# Fitting an antibody to a helix-turn-helix protein

The surface this antibody covers belongs to a helix-turn-helix protein from Chitinophagaceae. It is mostly helical: one stretch presents arginine, asparagine and tyrosine, another mixes hydrophobic side chains with lysine, aspartate and threonine, and a loop contributes a glutamate.

Target sequence: MNALQEEEILKEFGKKLQKLRKAKKLSIRNFAYAAELSVSYVQKLEAGLSNPSYTTLLKIIDTLSVDLNHFASEF

Starting antibody Fv: VH: EVKLLESGGGLVKPGGSLKLSCTASGIIILVNSISWVRQIPEKRLEWVASISSDGNLFYPDSVAGRFTISRDNVRNILYLQMSSLRSEDTALYYCARLRPPGYWGQGTLVTVSS VL: DIVMTQAAFSNPVTLGTSASISCRSTKSLLGSDGITYLYWYLQKPGQSPQLLIYQASERNSGVPNRFSSSGSGTDFTLRISRVEAEDVGVYYCAQELGDRVTFGGGTKLEIK

In silico complex, binder last:
């Protein structure tokens, strides 16, 4: 997978994350607190600038009360 | 559907030991900060143990050295090993994720009586 | 440890009116990150506690906007506008500054 393909995938992940976070009416700061992530890291994730680890994904889905399929169906 | 189900409570004599379990579904214990909180009937809540998402362990002075929190990540179970039990440890013990959105079990009753 | 203090009972309220519940801490709950680490929980009769408010003023998901919390430093107030019968229970404040948690003694909300 080249860097342009990875960037596209990460941008789509970031958009889905932002949509789910906003649907729960969570600011970036409040979501970062709930998920035990830094604010700057959440900002990078939503901007498609960081590739989340599997354990980061698990923190996210547990905090948003969704399953992994919310992200995987469009990868 | 997050569910936390505590078990292992019962009657025990002072100085005895007891191991509580919290079986989790819909949430992954390994990646969450999870706590044990106890409640004396009709009285205050008291935090007694936490394991952070990074695996660090925290206890108040009232139980330090007597209680040990641990987890089985394969079975997705949280434990509280209690030893040197005292009458003041009598309470309903909850397993909880305290951070939003907040999840609590129904609790398991521990009675310490001679 | 930080001690959290609440009165054991609120003044009884008439359905549809407002209630206020106070909480004080022995130390400022304002963290170095600018966040105030105060929580409010409700325990309805026969139920486990449920999270209402976190970080002093943030409503948890699904909590009606008639619940609000104000205050800073060491003094905090939970306000319930238009009290409903389902609001009956014990309200606990709690702090999570650092890695330790302490709860207030709880304030029982009573309906006239």
């Amino acid at each position: 997978m080249n860097a342009l393909q990875e960037e596209e995938i990460l941008k789509e992940f970031g958009k889905k994350l932002q949509k789910l976070r906003k649907a729960k009416k969570l600011s970036i700061r409040n979501f970062a607190y709930a998920a035990e992530l830094s604010v700057s890291y959440v900002q990078k994730l939503e901007a498609g600038l960081s590739n989340p680890s599997y354990t980061t994904l698990l923190k996210i889905i547990d905090t948003l009360s969704v399953d992994l399929n919310h992200f995987a169906s469009e990868f | 559907e997050v569910k936390l189900l505590e078990s292992g409570g019962g009657l025990v004599k002072p100085g005895g030991s007891l191991k509580l379990s919290c079986t989790a579904s819909g949430i992954i214990i390994l990646v969450n900060s999870i706590s044990w909180v106890r409640q004396i009937p009709e009285k205050r809540l008291e935090w007694v143990a936490s394991i952070s998402s990074d695996g660090n362990l925290f206890y108040p002075d009232s139980v330090a050295g007597r209680f040990t929190i641990s987890r089985d990540n394969v079975r997705n179970i949280l434990y509280l090993q209690m030893s040197s039990l005292r009458s003041e440890d009598t309470a309903l013990y909850y397993c909880a994720r305290l951070r939003p959105p907040g999840y609590w079990g129904q609790g398991t009753l521990v009675t310490v009586s001679s | 440890d930080i001690v959290m203090t609440q009165a054991a009972f609120s003044n009884p309220v008439t359905l549809g009116t407002s209630a206020s519940i106070s909480c004080r801490s022995t130390k400022s709950l304002l963290g170095s990150d600018g966040i105030t680490y105060l929580y409010w929980y409700l325990q309805k009769p026969g139920q486990s506690p449920q999270l209402l408010i976190y970080q002093a003023s943030e409503r948890n998901s699904g909590v009606p906007n008639r619940f609000s919390s104000s205050g800073s430093g060491t003094d905090f107030t939970l306000r319930i506008s238009r009290v409903e019968a389902e609001d009956v229970g014990v309200y606990y404040c709690a702090q999570e500054l650092g890695d330790r948690v302490t709860f207030g003694g709880g304030t029982k909300l009573e309906i006239k």

Every structure and outcome here comes from computational prediction, with nothing measured in the lab. Antibody residues carry H: for the heavy chain or L: for the light chain, while target residues have no prefix. Numbering runs sequentially along each chain. Each mutant is built from the best design so far and compared with it.

## H:p.Gly26Lys, H:p.Asp54Gln and L:p.Glu96Tyr

Together, H:p.Gly26Lys, H:p.Asp54Gln and L:p.Glu96Tyr are predicted to be tolerated, without a gain. In CDR-H1, lysine only grazes Asp62, as glycine does. The CDR-H2 position makes no lasting contact either way, and the CDR-L3 tyrosine gives up a faint touch on Tyr33. The starting design stays.

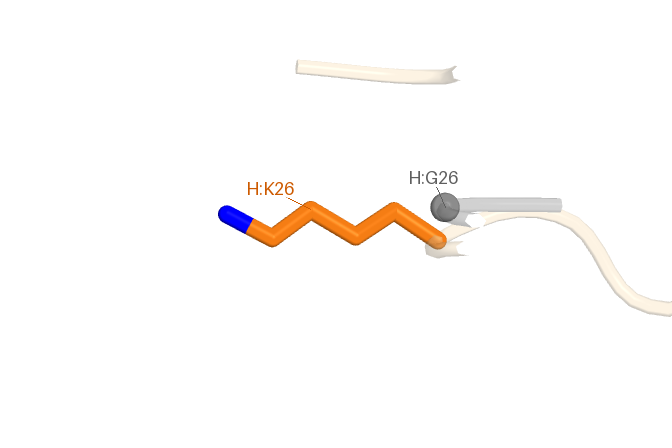
H:p.Gly26Lys, with the old side chain gray and the new one orange; target residues, blue in close-ups, are too distant to appear here. Dashes in these pictures mark polar contacts in a single prediction; the text follows the consensus of the predictions, so the two can differ.

## H:p.Pro100Thr, H:p.Pro101Asp and L:p.Tyr39Arg

The mutant combining H:p.Pro100Thr, H:p.Pro101Asp and L:p.Tyr39Arg underperforms in silico. Beforehand, the CDR-H3 prolines rest against Tyr33, Ala34 and Thr63, while L:Tyr39 in CDR-L1 hydrogen-bonds to Tyr33. The mutant cannot be placed reliably on the target, so its contacts are unknown, and no single mutation can be blamed.

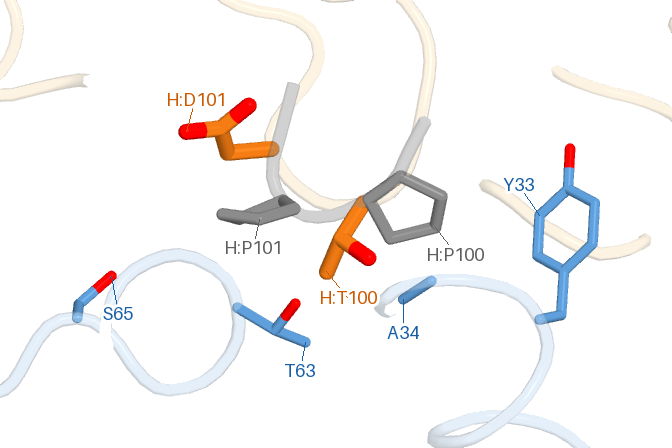
H:p.Pro100Thr and H:p.Pro101Asp beside target Tyr33, Ala34, Thr63 and Ser65.

## H:p.Gly26Glu, H:p.Ser53Gln and L:p.Tyr54Phe

Predicted affinity holds steady with H:p.Gly26Glu, H:p.Ser53Gln and L:p.Tyr54Phe, and none is kept. H:Glu26 remains peripheral. In CDR-H2, glutamine trades serine's hydrogen bond to Glu36 for one to Lys59. The framework phenylalanine lies against Asn30 and Tyr33 just as tyrosine does, suggesting that the hydroxyl is dispensable.

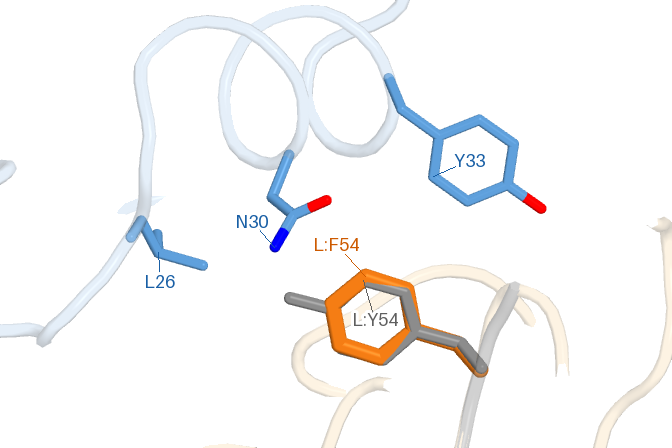
L:p.Tyr54Phe with target Leu26, Asn30 and Tyr33.

## H:p.Pro101Asn

On its own, H:p.Pro101Asn is expected to hurt. The proline sits against Thr63, whereas the asparagine mutant yields no dependable model of the complex. Proline supplies a nonpolar ring and restricts the backbone, and either property could matter to CDR-H3.

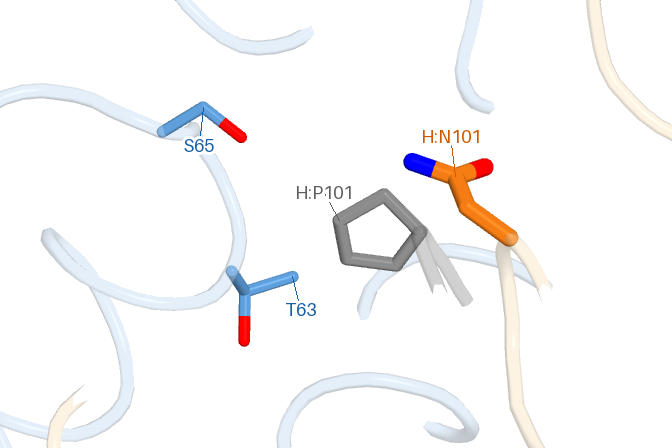
H:p.Pro101Asn near target Thr63 and Ser65.

## H:p.Ser33Tyr

H:p.Ser33Tyr in CDR-H1 is predicted to be neutral and is left behind. Serine hydrogen-bonds to Glu36 through both backbone and side chain. Tyrosine keeps the backbone bond and leans on the glutamate instead. Nearby, H:Ser53 and H:Arg99 gain hydrogen bonds while some packing is lost, plausibly an even exchange.

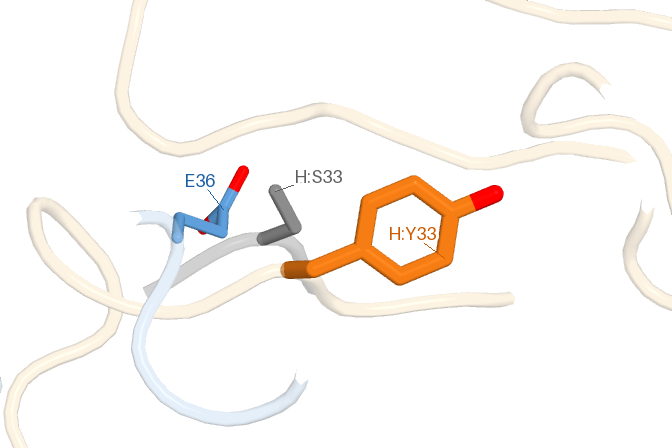
H:p.Ser33Tyr next to target Glu36.

## H:p.Ile27Asn

With H:p.Ile27Asn, predicted affinity rises sharply, making this the best design so far. Isoleucine presses against the charged Asp62, while asparagine only skims Asp62, Ser65 and Val66.

The telling change is farther along CDR-H1. H:Ile29 takes over from H:Ile28 both the packing against Leu58 and the backbone hydrogen bond to Asp62, and it also reaches Ile61. Although H:Val31 loses Thr55, the polar replacement seems to let the loop settle into a better hydrophobic fit.

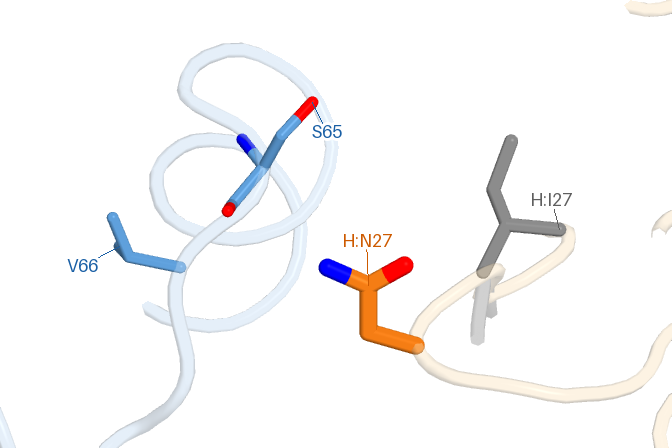
H:p.Ile27Asn near target Ser65 and Val66, with the old binder overlaid on the new pose.

## L:p.Glu58Ile

L:p.Glu58Ile in CDR-L2 makes little difference in silico and is not adopted. Glutamate touches and hydrogen-bonds to Asn30, which isoleucine hardly reaches. A new backbone hydrogen bond from L:Asp33 to Arg29 may offset the loss.

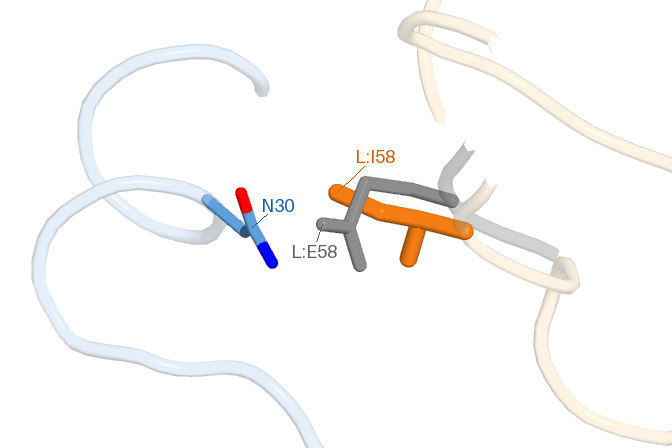
L:p.Glu58Ile beside target Asn30.

## H:p.Asn32Gln

H:p.Asn32Gln is predicted to be damaging. In the best design so far, this CDR-H1 asparagine hydrogen-bonds to the backbone of Lys59. Glutamine, one methylene longer, stays against Lys59 but loses that bond, and H:Ile29 loses Ile61 and its backbone bond to Asp62. A new salt bridge between H:Arg97 and Glu36 apparently cannot compensate.

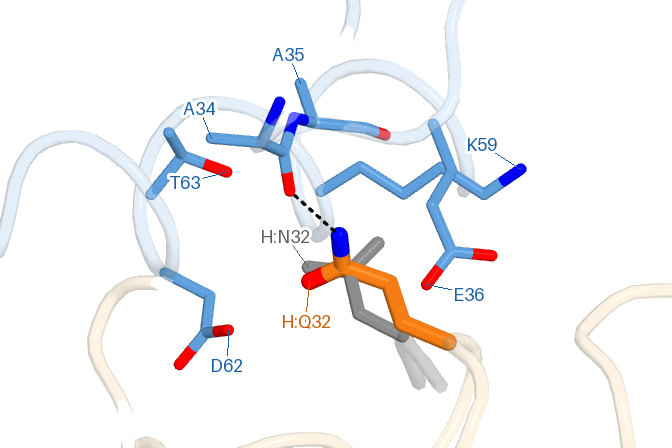
H:p.Asn32Gln among target residues including Glu36, Lys59, Asp62 and Thr63.

## L:p.Ile35Arg

The L:p.Ile35Arg mutant outperforms in silico and becomes the best design so far. Where the CDR-L1 isoleucine scarcely meets Arg29, arginine lies along Arg29 and Tyr33 and hydrogen-bonds to the Arg29 backbone. L:Asp33 also gains a backbone bond to Arg29. Two positive charges now sit close together, but the added reach and bonding appear to outweigh their repulsion.

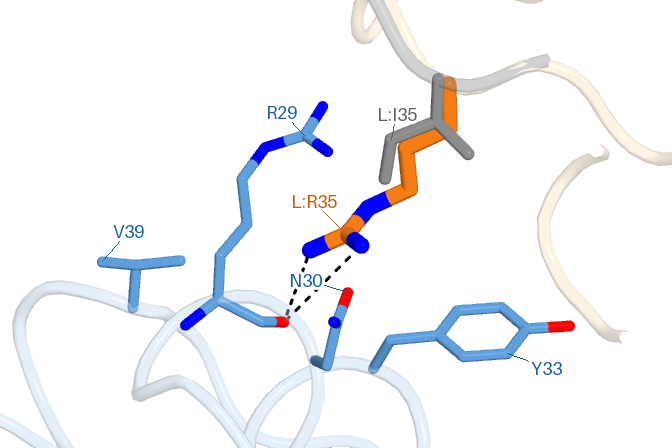
L:p.Ile35Arg with target Arg29, Asn30, Tyr33 and Val39.

## H:p.Asn27Ile

Predicted affinity falls with the reversion H:p.Asn27Ile. Asparagine now rests on Val66, whereas isoleucine returns to Asp62. The backbone bond to Asp62 passes back to H:Ile28, and H:Ile29 loses Leu58 and Ile61. This supports the idea that H:Asn27 acts through the arrangement of its loop.

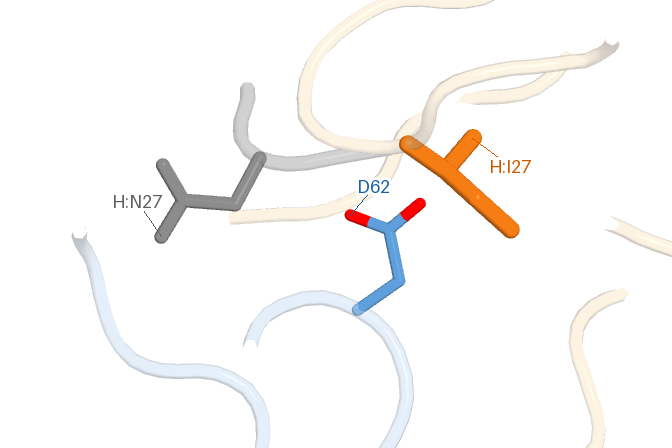
H:p.Asn27Ile near target Asp62, with the old binder superimposed on the new pose.

## H:p.Asn27Leu

H:p.Asn27Leu also underperforms in silico, so asparagine stays. Leucine swaps the Val66 contact for Asp62, and H:Ile28 again replaces H:Ile29 at Leu58 and Asp62. Two differently branched side chains give much the same shift, which points to their shared hydrophobic character as the likely problem.

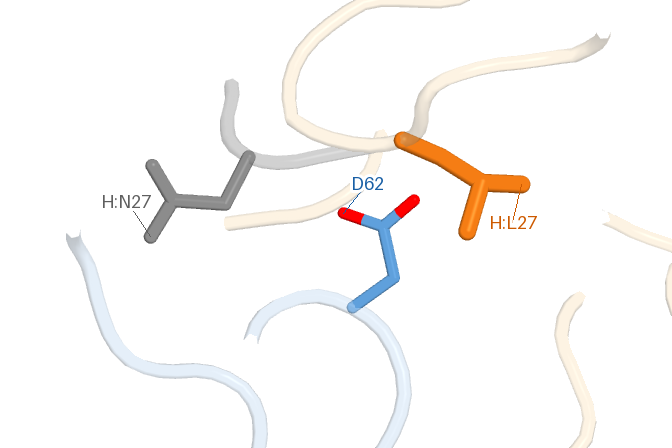
H:p.Asn27Leu and target Asp62, with the old binder aligned to the new pose.

## L:p.Ser61Asp

L:p.Ser61Asp is expected neither to help nor to hurt, and serine remains. In CDR-L2, aspartate turns a glancing contact with Lys24 into a salt bridge. Pairing charges costs both partners some contact with water, which may be why no benefit appears.

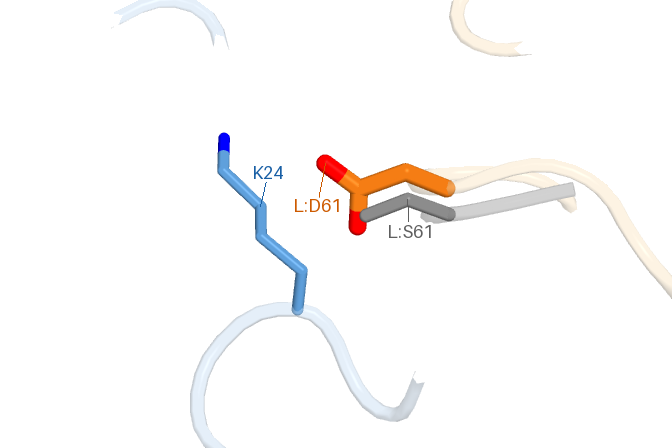
L:p.Ser61Asp beside target Lys24.

## H:p.Ile28Ala, H:p.Val31Ile and H:p.Ile34Met

The CDR-H1 trio H:p.Ile28Ala, H:p.Val31Ile and H:p.Ile34Met is predicted to be advantageous, and all three carry forward. H:Ile31 keeps valine's contacts with Leu58 and Lys59 and extends to Thr55. H:Ala28, like the isoleucine it replaces, only brushes Asp62, and neither H:Ile34 nor H:Met34 holds a target contact. Elsewhere, framework H:Lys3 gains a hydrogen bond to Ser65. Fuller packing by H:Ile31 is an attractive explanation, but no mutant isolates it.

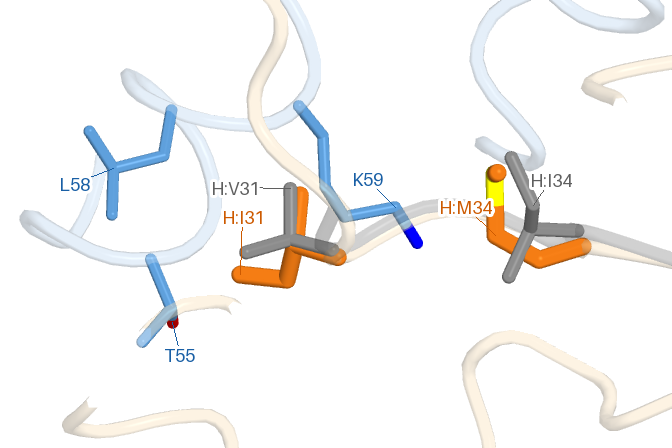
H:p.Val31Ile and H:p.Ile34Met with target Thr55, Leu58 and Lys59.

## H:p.Ala28Leu

H:p.Ala28Leu is expected to hurt. Leucine presses on Asp62, which alanine leaves almost untouched. H:Tyr103 switches its hydrogen bond from Asp62 to Ser65, H:Lys3 loses Ser65, and H:Ile29 loses Ile61. Hydrophobic bulk against the aspartate probably disturbs more useful interactions around it.

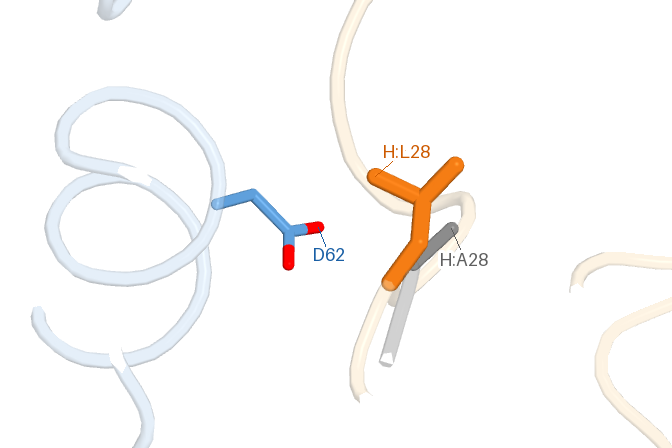
H:p.Ala28Leu next to target Asp62.

## H:p.Ser53Leu, H:p.Arg97Lys and L:p.Gly34Ala

Combining H:p.Ser53Leu, H:p.Arg97Lys and L:p.Gly34Ala lowers predicted affinity. Leucine touches Glu36 but cannot replace serine's hydrogen bond. In CDR-H3, lysine preserves the salt bridge to Asp62 yet loses arginine's bonds to Thr63 and the Ala34 backbone. L:Ala34 in CDR-L1 gains a backbone bond to Arg29, while H:Ile29 leaves Leu58 and Ile61. Losing arginine's branched bonding group may matter, though the effects cannot be separated.

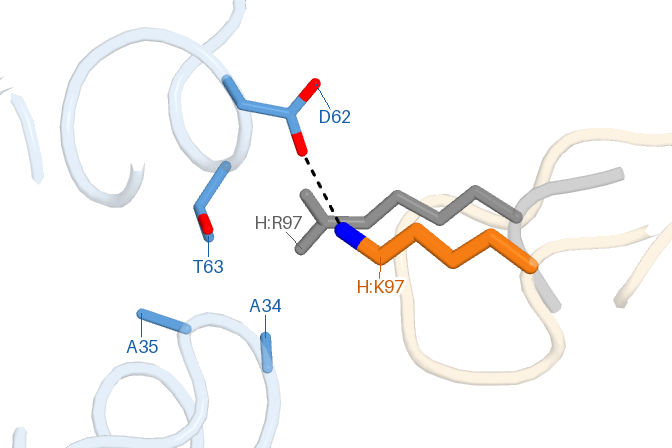
H:p.Arg97Lys among target Ala34, Ala35, Asp62 and Thr63.

## L:p.Tyr37Arg

L:p.Tyr37Arg in CDR-L1 is predicted to be tolerated, with no improvement, and is not kept. Arginine lies against Tyr33 more fully than tyrosine does, and L:Gln55 gains a hydrogen bond to Asn30. These added contacts do not explain the flat result.

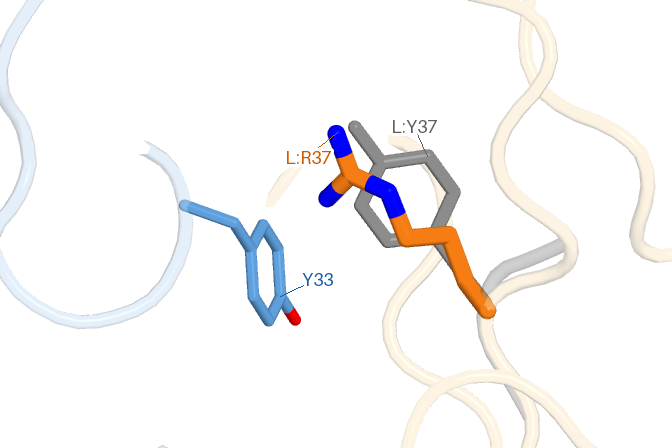
L:p.Tyr37Arg beside target Tyr33.

## H:p.Ala28His, H:p.Arg99Tyr and L:p.Arg35Tyr

Predicted affinity falls steeply with H:p.Ala28His, H:p.Arg99Tyr and L:p.Arg35Tyr. The alanine makes little contact, but both arginines flank Tyr33 and hydrogen-bond to the target backbone: H:Arg99 of CDR-H3 at Tyr33, and L:Arg35 at Arg29. Rigid aromatic rings may be unable to reproduce those bonds. With no trustworthy model of this complex and three simultaneous mutations, the cause stays uncertain.

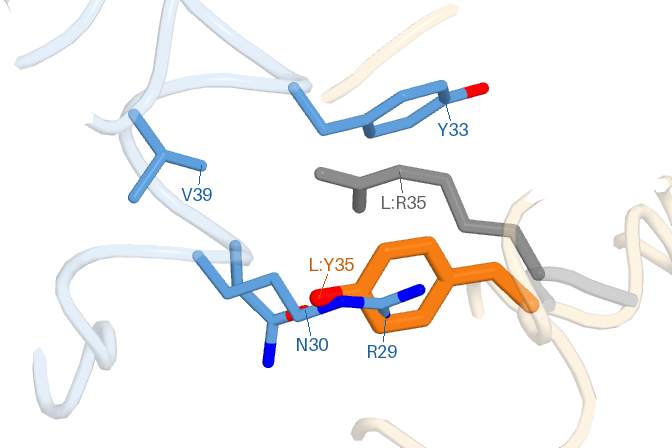
L:p.Arg35Tyr with target Arg29, Asn30, Tyr33 and Val39, the mutant overlaid on the earlier design's pose.

## The final design

The overall best design carries H:p.Ile27Asn, H:p.Ile28Ala, H:p.Val31Ile, H:p.Ile34Met and L:p.Ile35Arg. It far outperforms the starting antibody in silico, and its interface is modelled with confidence.

Final sequence: VH: EVKLLESGGGLVKPGGSLKLSCTASGNAILINSMSWVRQIPEKRLEWVASISSDGNLFYPDSVAGRFTISRDNVRNILYLQMSSLRSEDTALYYCARLRPPGYWGQGTLVTVSS VL: DIVMTQAAFSNPVTLGTSASISCRSTKSLLGSDGRTYLYWYLQKPGQSPQLLIYQASERNSGVPNRFSSSGSGTDFTLRISRVEAEDVGVYYCAQELGDRVTFGGGTKLEIK

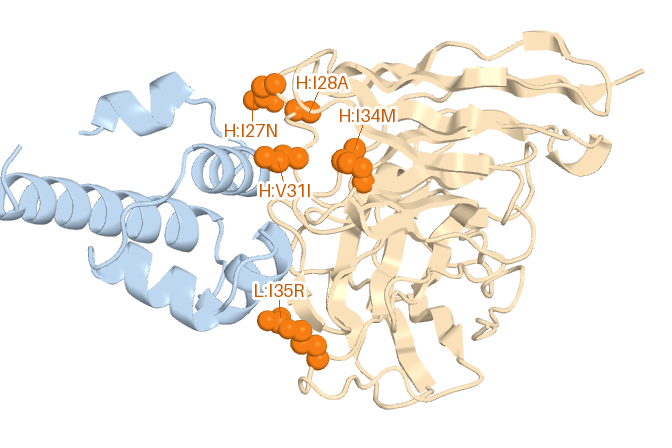
The whole final complex, with the target pale blue, the binder pale orange and side chains that differ from the start as orange spheres.

## What this target wants from a binder

Along the helix from Thr55 to Thr63, the predictions favor hydrophobic packing supported by well-placed hydrogen bonds. H:Ile29 covers Leu58 and Ile61, H:Ile31 spans Thr55, Leu58 and Lys59, and the short amide of H:Asn32 meets the Lys59 backbone. Polar H:Asn27 and small H:Ala28 appear to suit this arrangement. Asp62 takes polar partners in H:Arg97 and H:Tyr103, while H:Pro101 rests on Thr63. In the target's loop, Glu36 accepts hydrogen bonds from H:Ser33 and H:Ser53, where some substitution is tolerated.

Around Arg29 and Tyr33, the models favor long side chains that can bond to the target backbone, namely L:Arg35 and H:Arg99. H:Pro100 and an aromatic ring at L:Tyr54 supply packing, and L:Tyr39 adds a hydrogen bond.

The predictions argue against isoleucine or leucine in place of H:Asn27, leucine in place of H:Ala28, glutamine at H:Asn32 and asparagine at H:Pro101. Replacing the interface arginines also looks risky, though those losses come from combined mutations. An extra contact alone, such as the salt bridge to Lys24, need not raise predicted affinity, so judge each mutation by what happens to its neighbors too.